# Reshaping a minibinder's interface with an Aspergillus protein

The starting design was a 66-residue minibinder that laid two helices against a luciferase domain-containing protein from Aspergillus, possibly just one domain of it. All structures were predicted, and the binding outcomes were computed from them rather than measured.

Target: MTSTAIYERRIAAGETTSFMTEDIDTLLGNLKRERATVGPHYVPILDTSFYALATRNSDIIKLAESKLELHANAIFLATESLVHRTDTTRRLQGECVHIHRLKDYSLHMVLSAVDCKKVFDAGWGQRHAFSGVTIPKVLTGGRGIDLPSEYVLIYAPRTEEEVTLVMGLIMASVRYLSGAEVQ

Starting binder: MIEVHDEEEHKEYLKIMIKLTKEYLEILKKNYSEEEVKEKFYDFFLFMMDEYQQYVLEKAEEQLKQ

Folding the sequences together gives this model.
């Protein structure tokens, strides 16, 4: 089964909504990525933009320490009602996205099935190694790990234009998970 | 499209990770409070997940060079 087959089945079953804006969709097509790369691609505006997004949308998201990566800040859904909005948001405990800053500046986020397929087709990401994995609380000291199949790794942006694309994907993730408008 | 999700390798890594975290749990219980044990155990598990994700990413990059 190919890495996109699971999303194709979900799309065929009715998950047909993209949360990317048209300009970001166009930018994704223009900036198709020819290869995965490992190693740090630090573009300083990524951090600034990441934090500014949370400030700008404080009624729906907030920053907090990631539940999925040591020593990382993550964007979380801001309220208990949002955290409990869907099965997916409950499984994630509200965590939407974080930056893998200690190693390679990739981003780990949740996208809709349509957006996962678009991102993968453009060469911009891959399934996270633990996407779709559930590890019971008894085996993890009471916290558990329960990652949906749309938990994906987005390759680190290398330029300011690529940061614009990646920030558009983060906004799509927040729209998907919150059901709200994002600025 | 990069094929980076190997079900059998993933299952084997999970078995090793679970075994190591259970052994670590017993050590933690001897030295820390119940709340400290939960936090430290989870942190170790996250560390193991990160190491595997990094391995998978490096493997994907190597496949593209071929």
């Amino acid at each position: 089964m190919t890495s996109t087959a699971i999303y194709e089945r979900r799309i065929a079953a009715g998950e047909t909504t993209s949360f990317m804006t048209e300009d970001i969709d166009t930018l994704l097509g223009n900036l198709k990525r020819e290869r995965a790369t490992v190693g740090p691609h630090y573009v300083p505006i990524l951090d600034t933009s990441f934090y500014a997004l949370a400030t700008r949308n404080s009624d729906i998201i907030k920053l907090a320490e990631s539940k999925l990566e040591l020593h990382a800040n993550a964007i979380f859904l801001a309220t208990e009602s949002l955290v409990h909005r869907t099965d997916t948001t409950r499984r994630l405990q509200g965590e939407c996205v974080h930056i893998h800053r200690l190693k390679d500046y990739s981003l780990h986020m949740v996208l809709s099935a349509v957006d996962c397929k678009k991102v993968f087709d453009a060469g911009w990401g891959q399934r996270h190694a633990f996407s779709g994995v559930t590890i019971p609380k008894v085996l993890t000291g009471g916290r558990g790990i329960d990652l949906p199949s749309e938990y994906v790794l987005i390759y680190a942006p290398r330029t300011e234009e690529e940061v614009t694309l990646v920030m558009g994907l983060i906004m799509a993730s927040v729209r998907y998970l919150s059901g709200a408008e994002v600025q | 499209m990069i094929e980076v999700h190997d079900e059998e390798e993933h299952k084997e890594y999970l078995k090793i990770m679970i075994k190591l975290t259970k052994e670590y749990l017993e050590i933690l219980k001897k030295n820390y409070s119940e709340e400290e044990v939960k936090e430290k155990f989870y942190d170790f598990f996250l560390f193991m997940m990160d190491e595997y994700q990094q391995y998978v990413l490096e493997k994907a990059e190597e496949q593209l060079k071929q």

The binder's first helix sat against the target's Phe130, Val133 and Leu139. Its second ran from the target's Leu139 and Leu70, past Phe130 and Lys103, to Arg35. Each mutant was made from the best design so far, called the baseline, and compared with it.

## Along the second helix

Gln53→Leu replaced a glutamine that touched the target's His128, Ala129 and Leu153 and hydrogen-bonded to the Ala129 backbone. The substitution compromised predicted affinity. The leucine could not be placed reliably, but its inability to form that bond was a plausible cause.

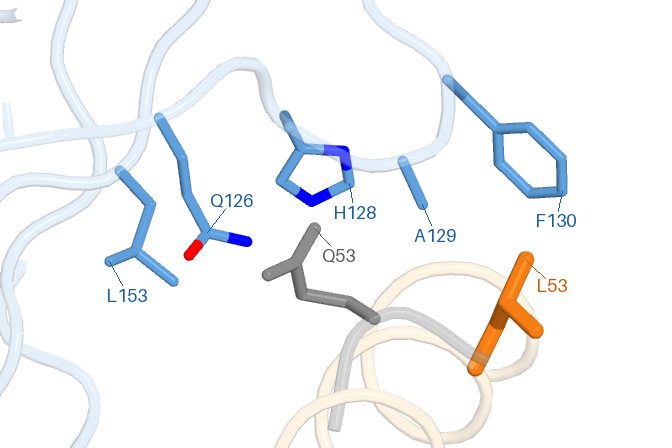
Gln53→Leu near the target's His128, Ala129 and Leu153, with the old side chain gray, the new one orange and target residues blue. Dashes in these pictures mark polar contacts in a single prediction; the text goes by what most predictions agree on, which may be fewer bonds.

Phe47→Val removed a ring that only grazed the target's Leu70. Given this substitution, the binder was expected to bind about as well as before. Valine grazed Leu70 too, suggesting that the ring had contributed little.

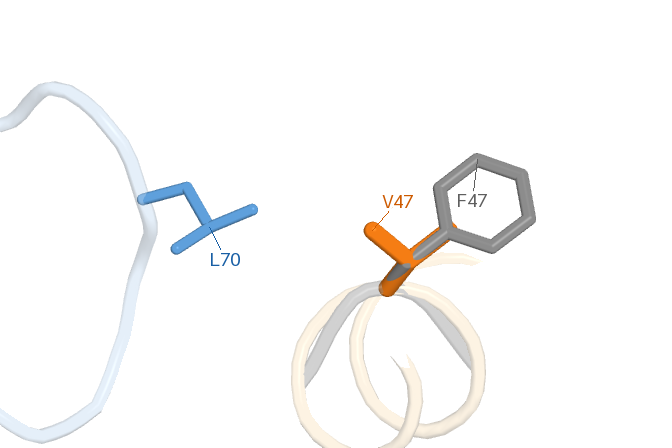
Phe47→Val beside the target's Leu70.

Ala60→Val + Leu64→Arg changed an alanine that scarcely reached the target's Gln126 and a leucine resting on its Arg35 and Ala36. This mutant's predicted affinity rose far above the baseline, and both substitutions were kept.

Val60 now pressed against Gln126. Arg64 retained the leucine's contacts, added the target's Gly123 and Tyr155, and hydrogen-bonded to Tyr155 and the backbones of Arg33 and Gly123. The binder's Glu61 also gained a salt bridge to Arg35. Arginine's reach and multiple hydrogen-bond donors probably suited these loops, although the paired substitutions could not be credited separately.

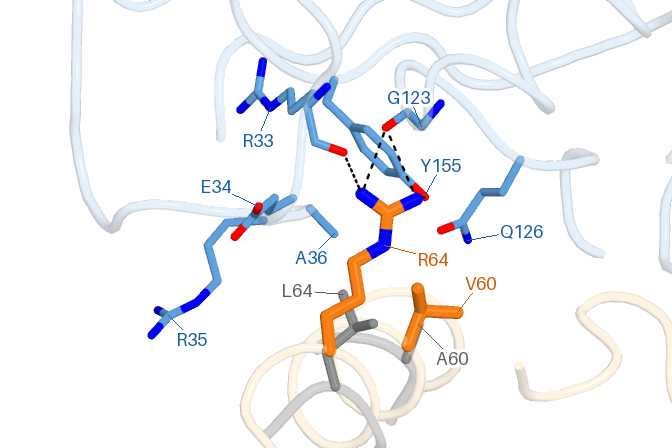
Ala60→Val + Leu64→Arg among the target's Arg33, Arg35, Gly123, Gln126 and Tyr155.

## Around the target's Phe130 and amino terminus

Met49→Tyr altered a side chain lying against the target's Phe130 and Ile145. In this mutant, the modelled interaction was weakened. Tyrosine kept both contacts and added His128, but the binder's Tyr42 and Leu46 lost touch with the target's Ile145 and Leu68, respectively. The rigid ring may have disturbed its neighbours' packing.

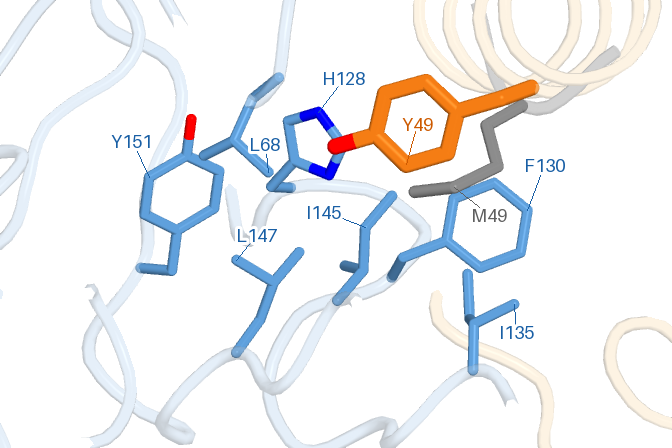
Met49→Tyr near the target's His128, Phe130 and Ile145.

Met49→Trp put a larger ring in place of the same methionine, beside the target's Phe130 and Ile145. The substitution severely compromised predicted affinity. No dependable placement emerged, and tryptophan was probably too bulky for a space that accommodated flexible methionine.

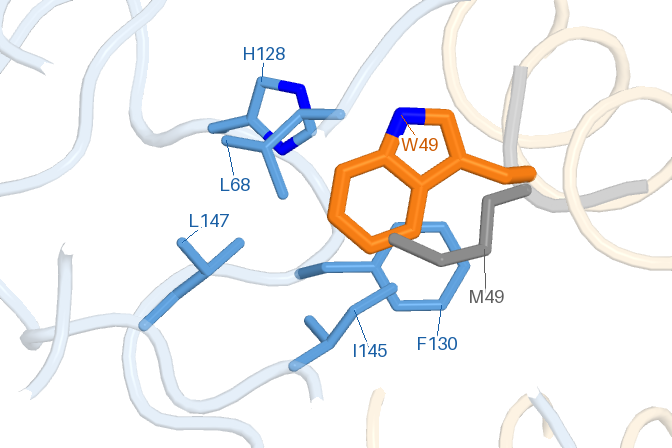
Met49→Trp near the target's Leu68, Phe130 and Ile145.

Glu3→Lys reversed the charge of a binder loop residue that, in this baseline, merely brushed the target's Ser3. With lysine there, the binder was expected to bind worse. Lys3 made no lasting contact with the target, and so small a change in contacts did not explain the result.

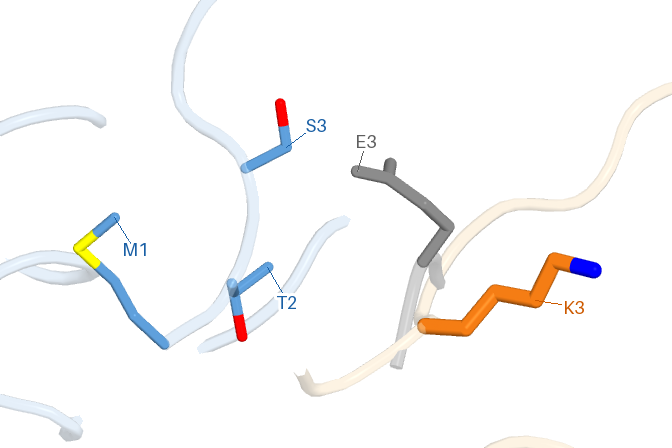
Glu3→Lys beside the target's Met1, Thr2 and Ser3.

Tyr52→Val shortened a side chain that covered the target's Ala129 and Phe130. The mutant's computed affinity sank below the baseline. Valine still reached Phe130 but lost Ala129, while the binder's Leu14 picked up the target's Ile135. The broad ring probably covered this loop better than a short, branched side chain could.

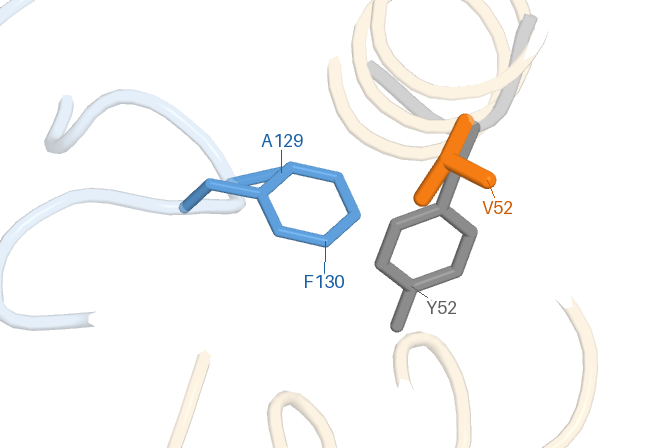
Tyr52→Val against the target's Ala129 and Phe130.

## The target's Ala129 and Arg35 loops

His10→Leu + Glu61→Asp changed both helices. The histidine touched the target's Val133, while the glutamate formed a salt bridge with its Arg35 and hydrogen bonds to the backbones of Ala36 and Thr37. The modelled interaction was strengthened, and this mutant became the baseline.

Leu10 settled against the target's Phe130. Asp61 kept the salt bridge and the Ala36 bond but lost the bond to Thr37. A nonpolar leucine beside an aromatic ring offered a plausible explanation, though this mutant alone could not separate the two substitutions.

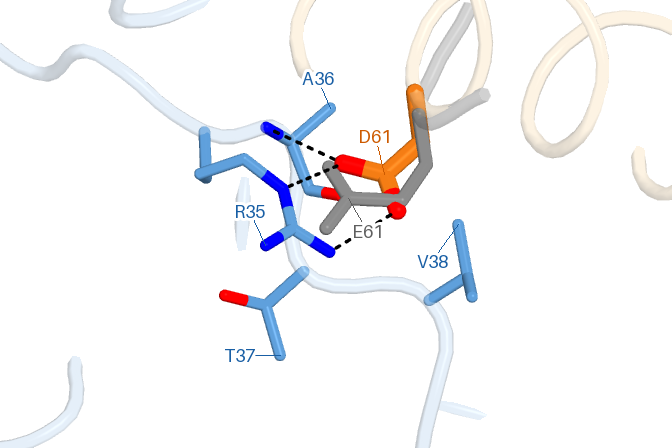
Glu61→Asp beside the target's Arg35, Ala36 and Thr37.

Tyr52→Leu + Gln53→Phe replaced the tyrosine over the target's Ala129 and Phe130 and the glutamine bonded to the Ala129 backbone. Together they sharply reduced predicted affinity. Neither new residue could be positioned with confidence. Losing both the ring and the hydrogen bond was a likely cause, consistent with the earlier single substitutions at these positions.

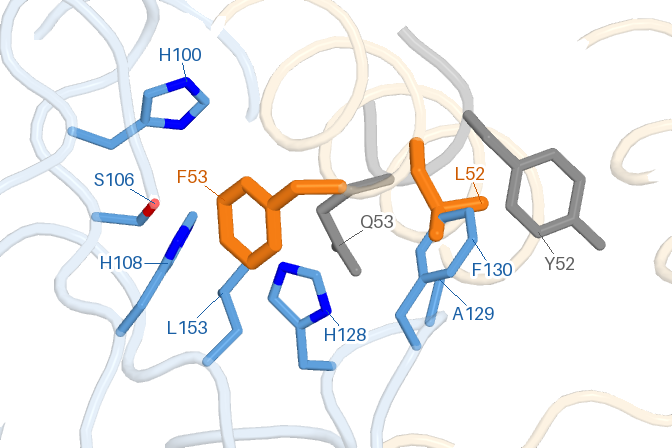
Tyr52→Leu + Gln53→Phe laid onto the earlier design's pose, near the target's His128, Ala129, Phe130 and Leu153.

Arg64→Leu restored the original residue where arginine had bonded to the target's Arg33, Gly123 and Tyr155. Given this reversal, the binder was expected to bind far worse. Leucine touched only Arg35 and Ala36, and the binder's Tyr13, Val60 and Asp61 each lost an interaction as well. Because Val60 was still present, this mutant isolated the importance of the arginine, whose hydrogen bonds probably anchored the end of the helix.

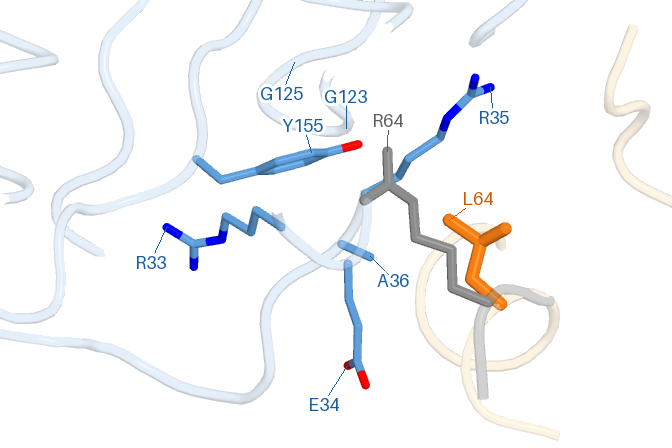
Arg64→Leu among the target's Arg33, Arg35, Ala36, Gly123 and Tyr155.

Asp61→Val + Arg64→His exchanged that same arginine along with the aspartate paired with the target's Arg35. The mutant's predicted affinity fell below the baseline. Val61 leaned on the target's Ala36 and Val38, and His64 on its Arg35, but the salt bridge and hydrogen bonds were gone. Valine's side chain had no polar group to offer, and histidine was probably too short to stand in for arginine.

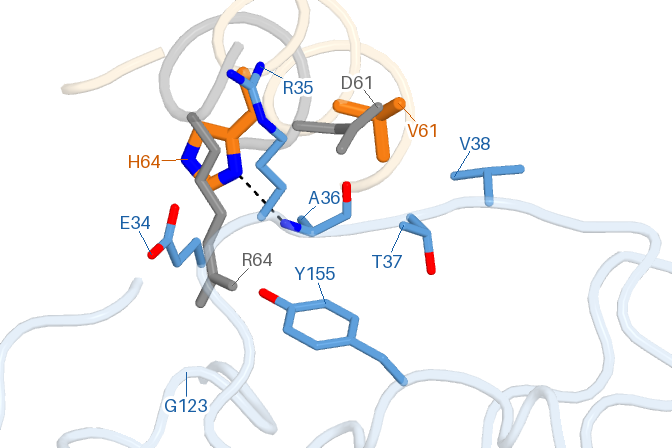
Asp61→Val + Arg64→His near the target's Arg35, Ala36, Val38 and Tyr155.

## The target's Leu139 patch and the interface edges

Phe41→Leu trimmed a side chain that lay across the target's Leu139, Thr140 and Gly141. The computed interaction was strengthened, and Leu41 was carried forward. Leucine touched only Gly141. Elsewhere, the binder's Met49 gained the target's His128, while Leu57 lost a contact and Asp61 lost its salt bridge and backbone hydrogen bond. These changes, mostly losses, did not account for the improvement.

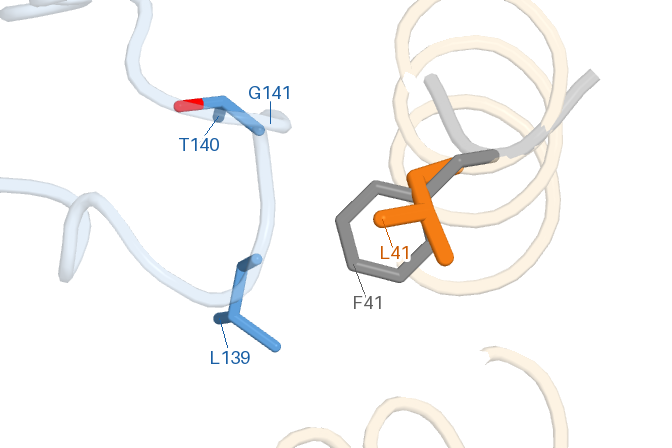
Phe41→Leu beside the target's Leu139, Thr140 and Gly141.

Ile18→Phe enlarged a residue resting on the target's Val138 and Leu139. The substitution left predicted affinity about unchanged and was not kept. Phenylalanine touched only Leu139, while the binder's Asp61 regained its polar contacts. This site apparently tolerated a ring without benefiting from it.

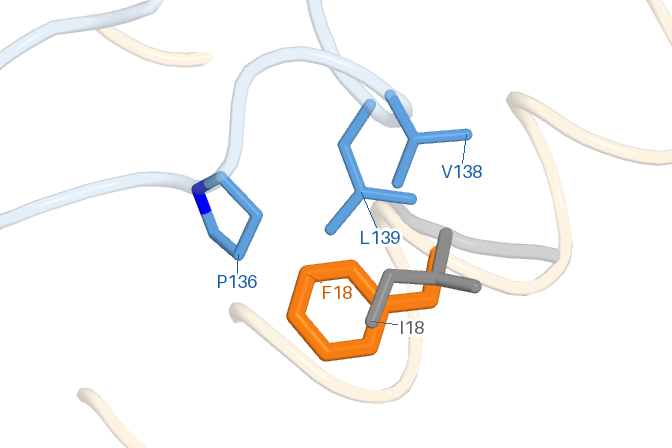
Ile18→Phe near the target's Pro136, Val138 and Leu139.

Asp61→Glu lengthened an aspartate that now lay against the target's Ala36, Thr37 and Val38. With glutamate restored, the binder was expected to bind much the same, so Asp61 stayed. Glutamate recovered the salt bridge to Arg35 and the backbone bonds to Ala36 and Thr37, but competition from water may have limited their value. The tie suggested that His10→Leu had driven the earlier paired gain, although the baseline had since changed.

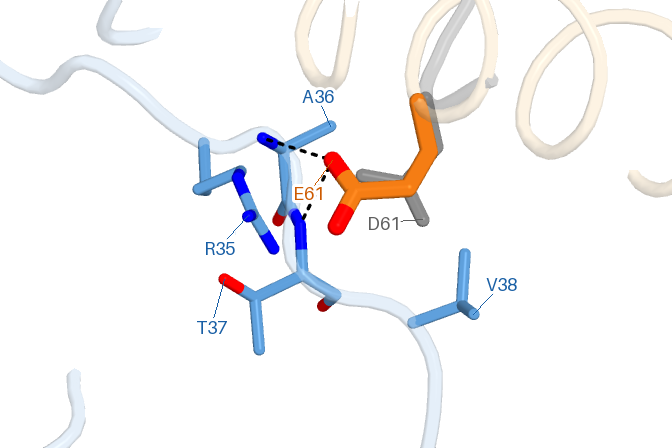
Asp61→Glu beside the target's Arg35, Ala36, Thr37 and Val38.

Asp43→Glu extended an acidic side chain touching the target's Leu70. The mutant's predicted affinity stayed level with the baseline, which was retained. Glutamate made the same contact, so its extra length apparently reached nothing useful.

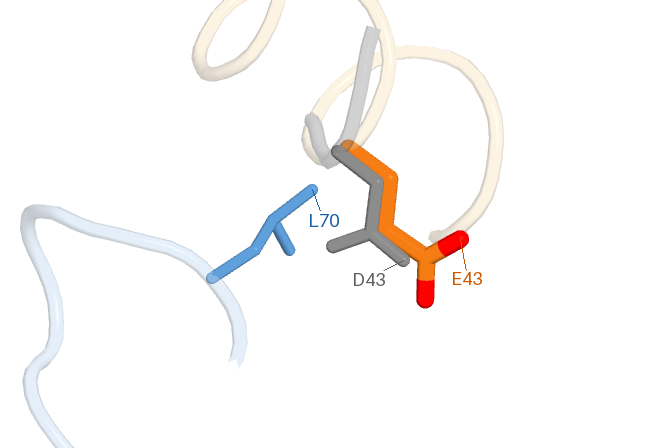
Asp43→Glu beside the target's Leu70.

## Both helices at the target's Phe130

Leu14→Phe enlarged a residue that only skimmed the target's Phe130, Val133 and Leu139. The modelled interaction was strengthened, and this mutant became the baseline. The ring nestled against the target's Phe130, Val133 and Pro136, probably filling nonpolar space that leucine had left open. The binder's Leu10 and Phe45 also gained packing, and its Glu39 formed a salt bridge with the target's Arg143.

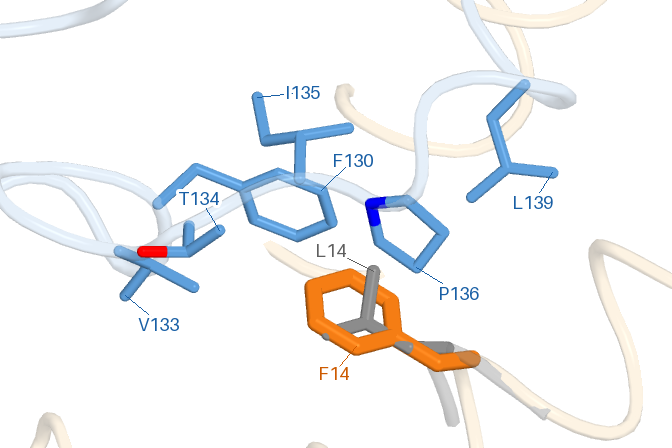
Leu14→Phe among the target's Phe130, Val133 and Pro136.

Met49→Lys introduced a charge where methionine now touched the target's His128 and Phe130. The substitution greatly compromised predicted affinity. Lysine had no reliable placement. Although similar to methionine in size and flexibility, it probably paid heavily for bringing a charge out of water into largely nonpolar surroundings.

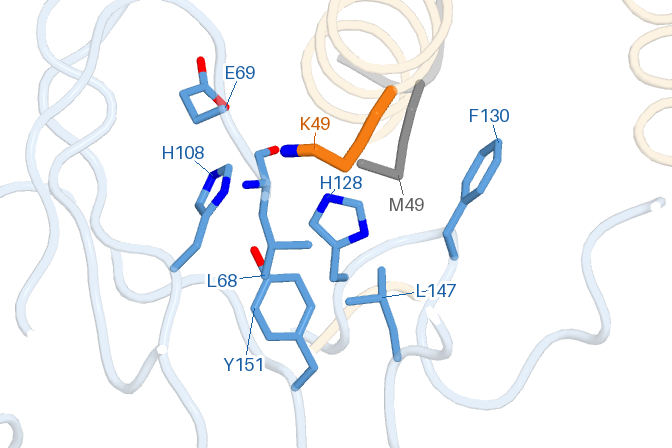
Met49→Lys laid onto the earlier design's pose, near the target's Leu68, His128, Phe130 and Leu147.

## What this target wants from a binder

The best design carried His10→Leu + Leu14→Phe + Phe41→Leu + Ala60→Val + Glu61→Asp + Leu64→Arg. Its interface was modelled with confidence, and it was predicted to bind far better than the starting design.

Final binder: MIEVHDEEELKEYFKIMIKLTKEYLEILKKNYSEEEVKEKLYDFFLFMMDEYQQYVLEKVDEQRKQ

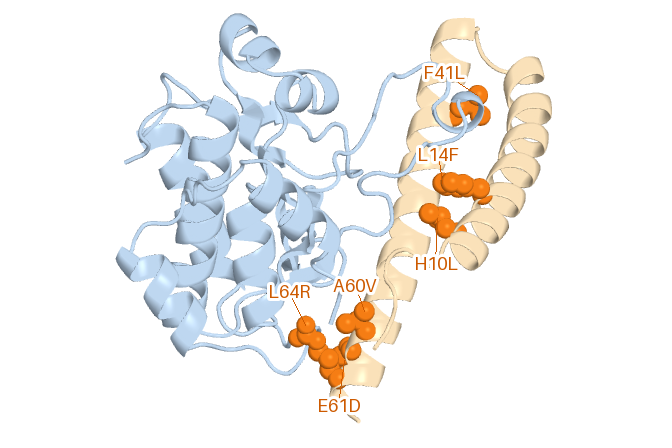
The final complex, with the target pale blue, the binder pale orange and side chains that differ from the start as orange spheres.

The predictions favored close nonpolar packing around the target's Phe130, supplied by the binder's Phe14, a flexible Met49, the broad ring of Tyr52 and probably Leu10. They also favored two polar anchors: Gln53, bonded to the target's Ala129 backbone, and Arg64, reaching its Arg33, Gly123 and Tyr155. Leucine was preferred to phenylalanine at binder position 41 for unclear reasons, and Val60 was never tested alone.

Binder positions 18, 43 and 47 tolerated the substitutions tried, and either acidic residue served at 61. The predictions argued against large rings or lysine at 49, smaller aliphatic residues at 52, lysine at 3, and nonpolar replacements for either anchor.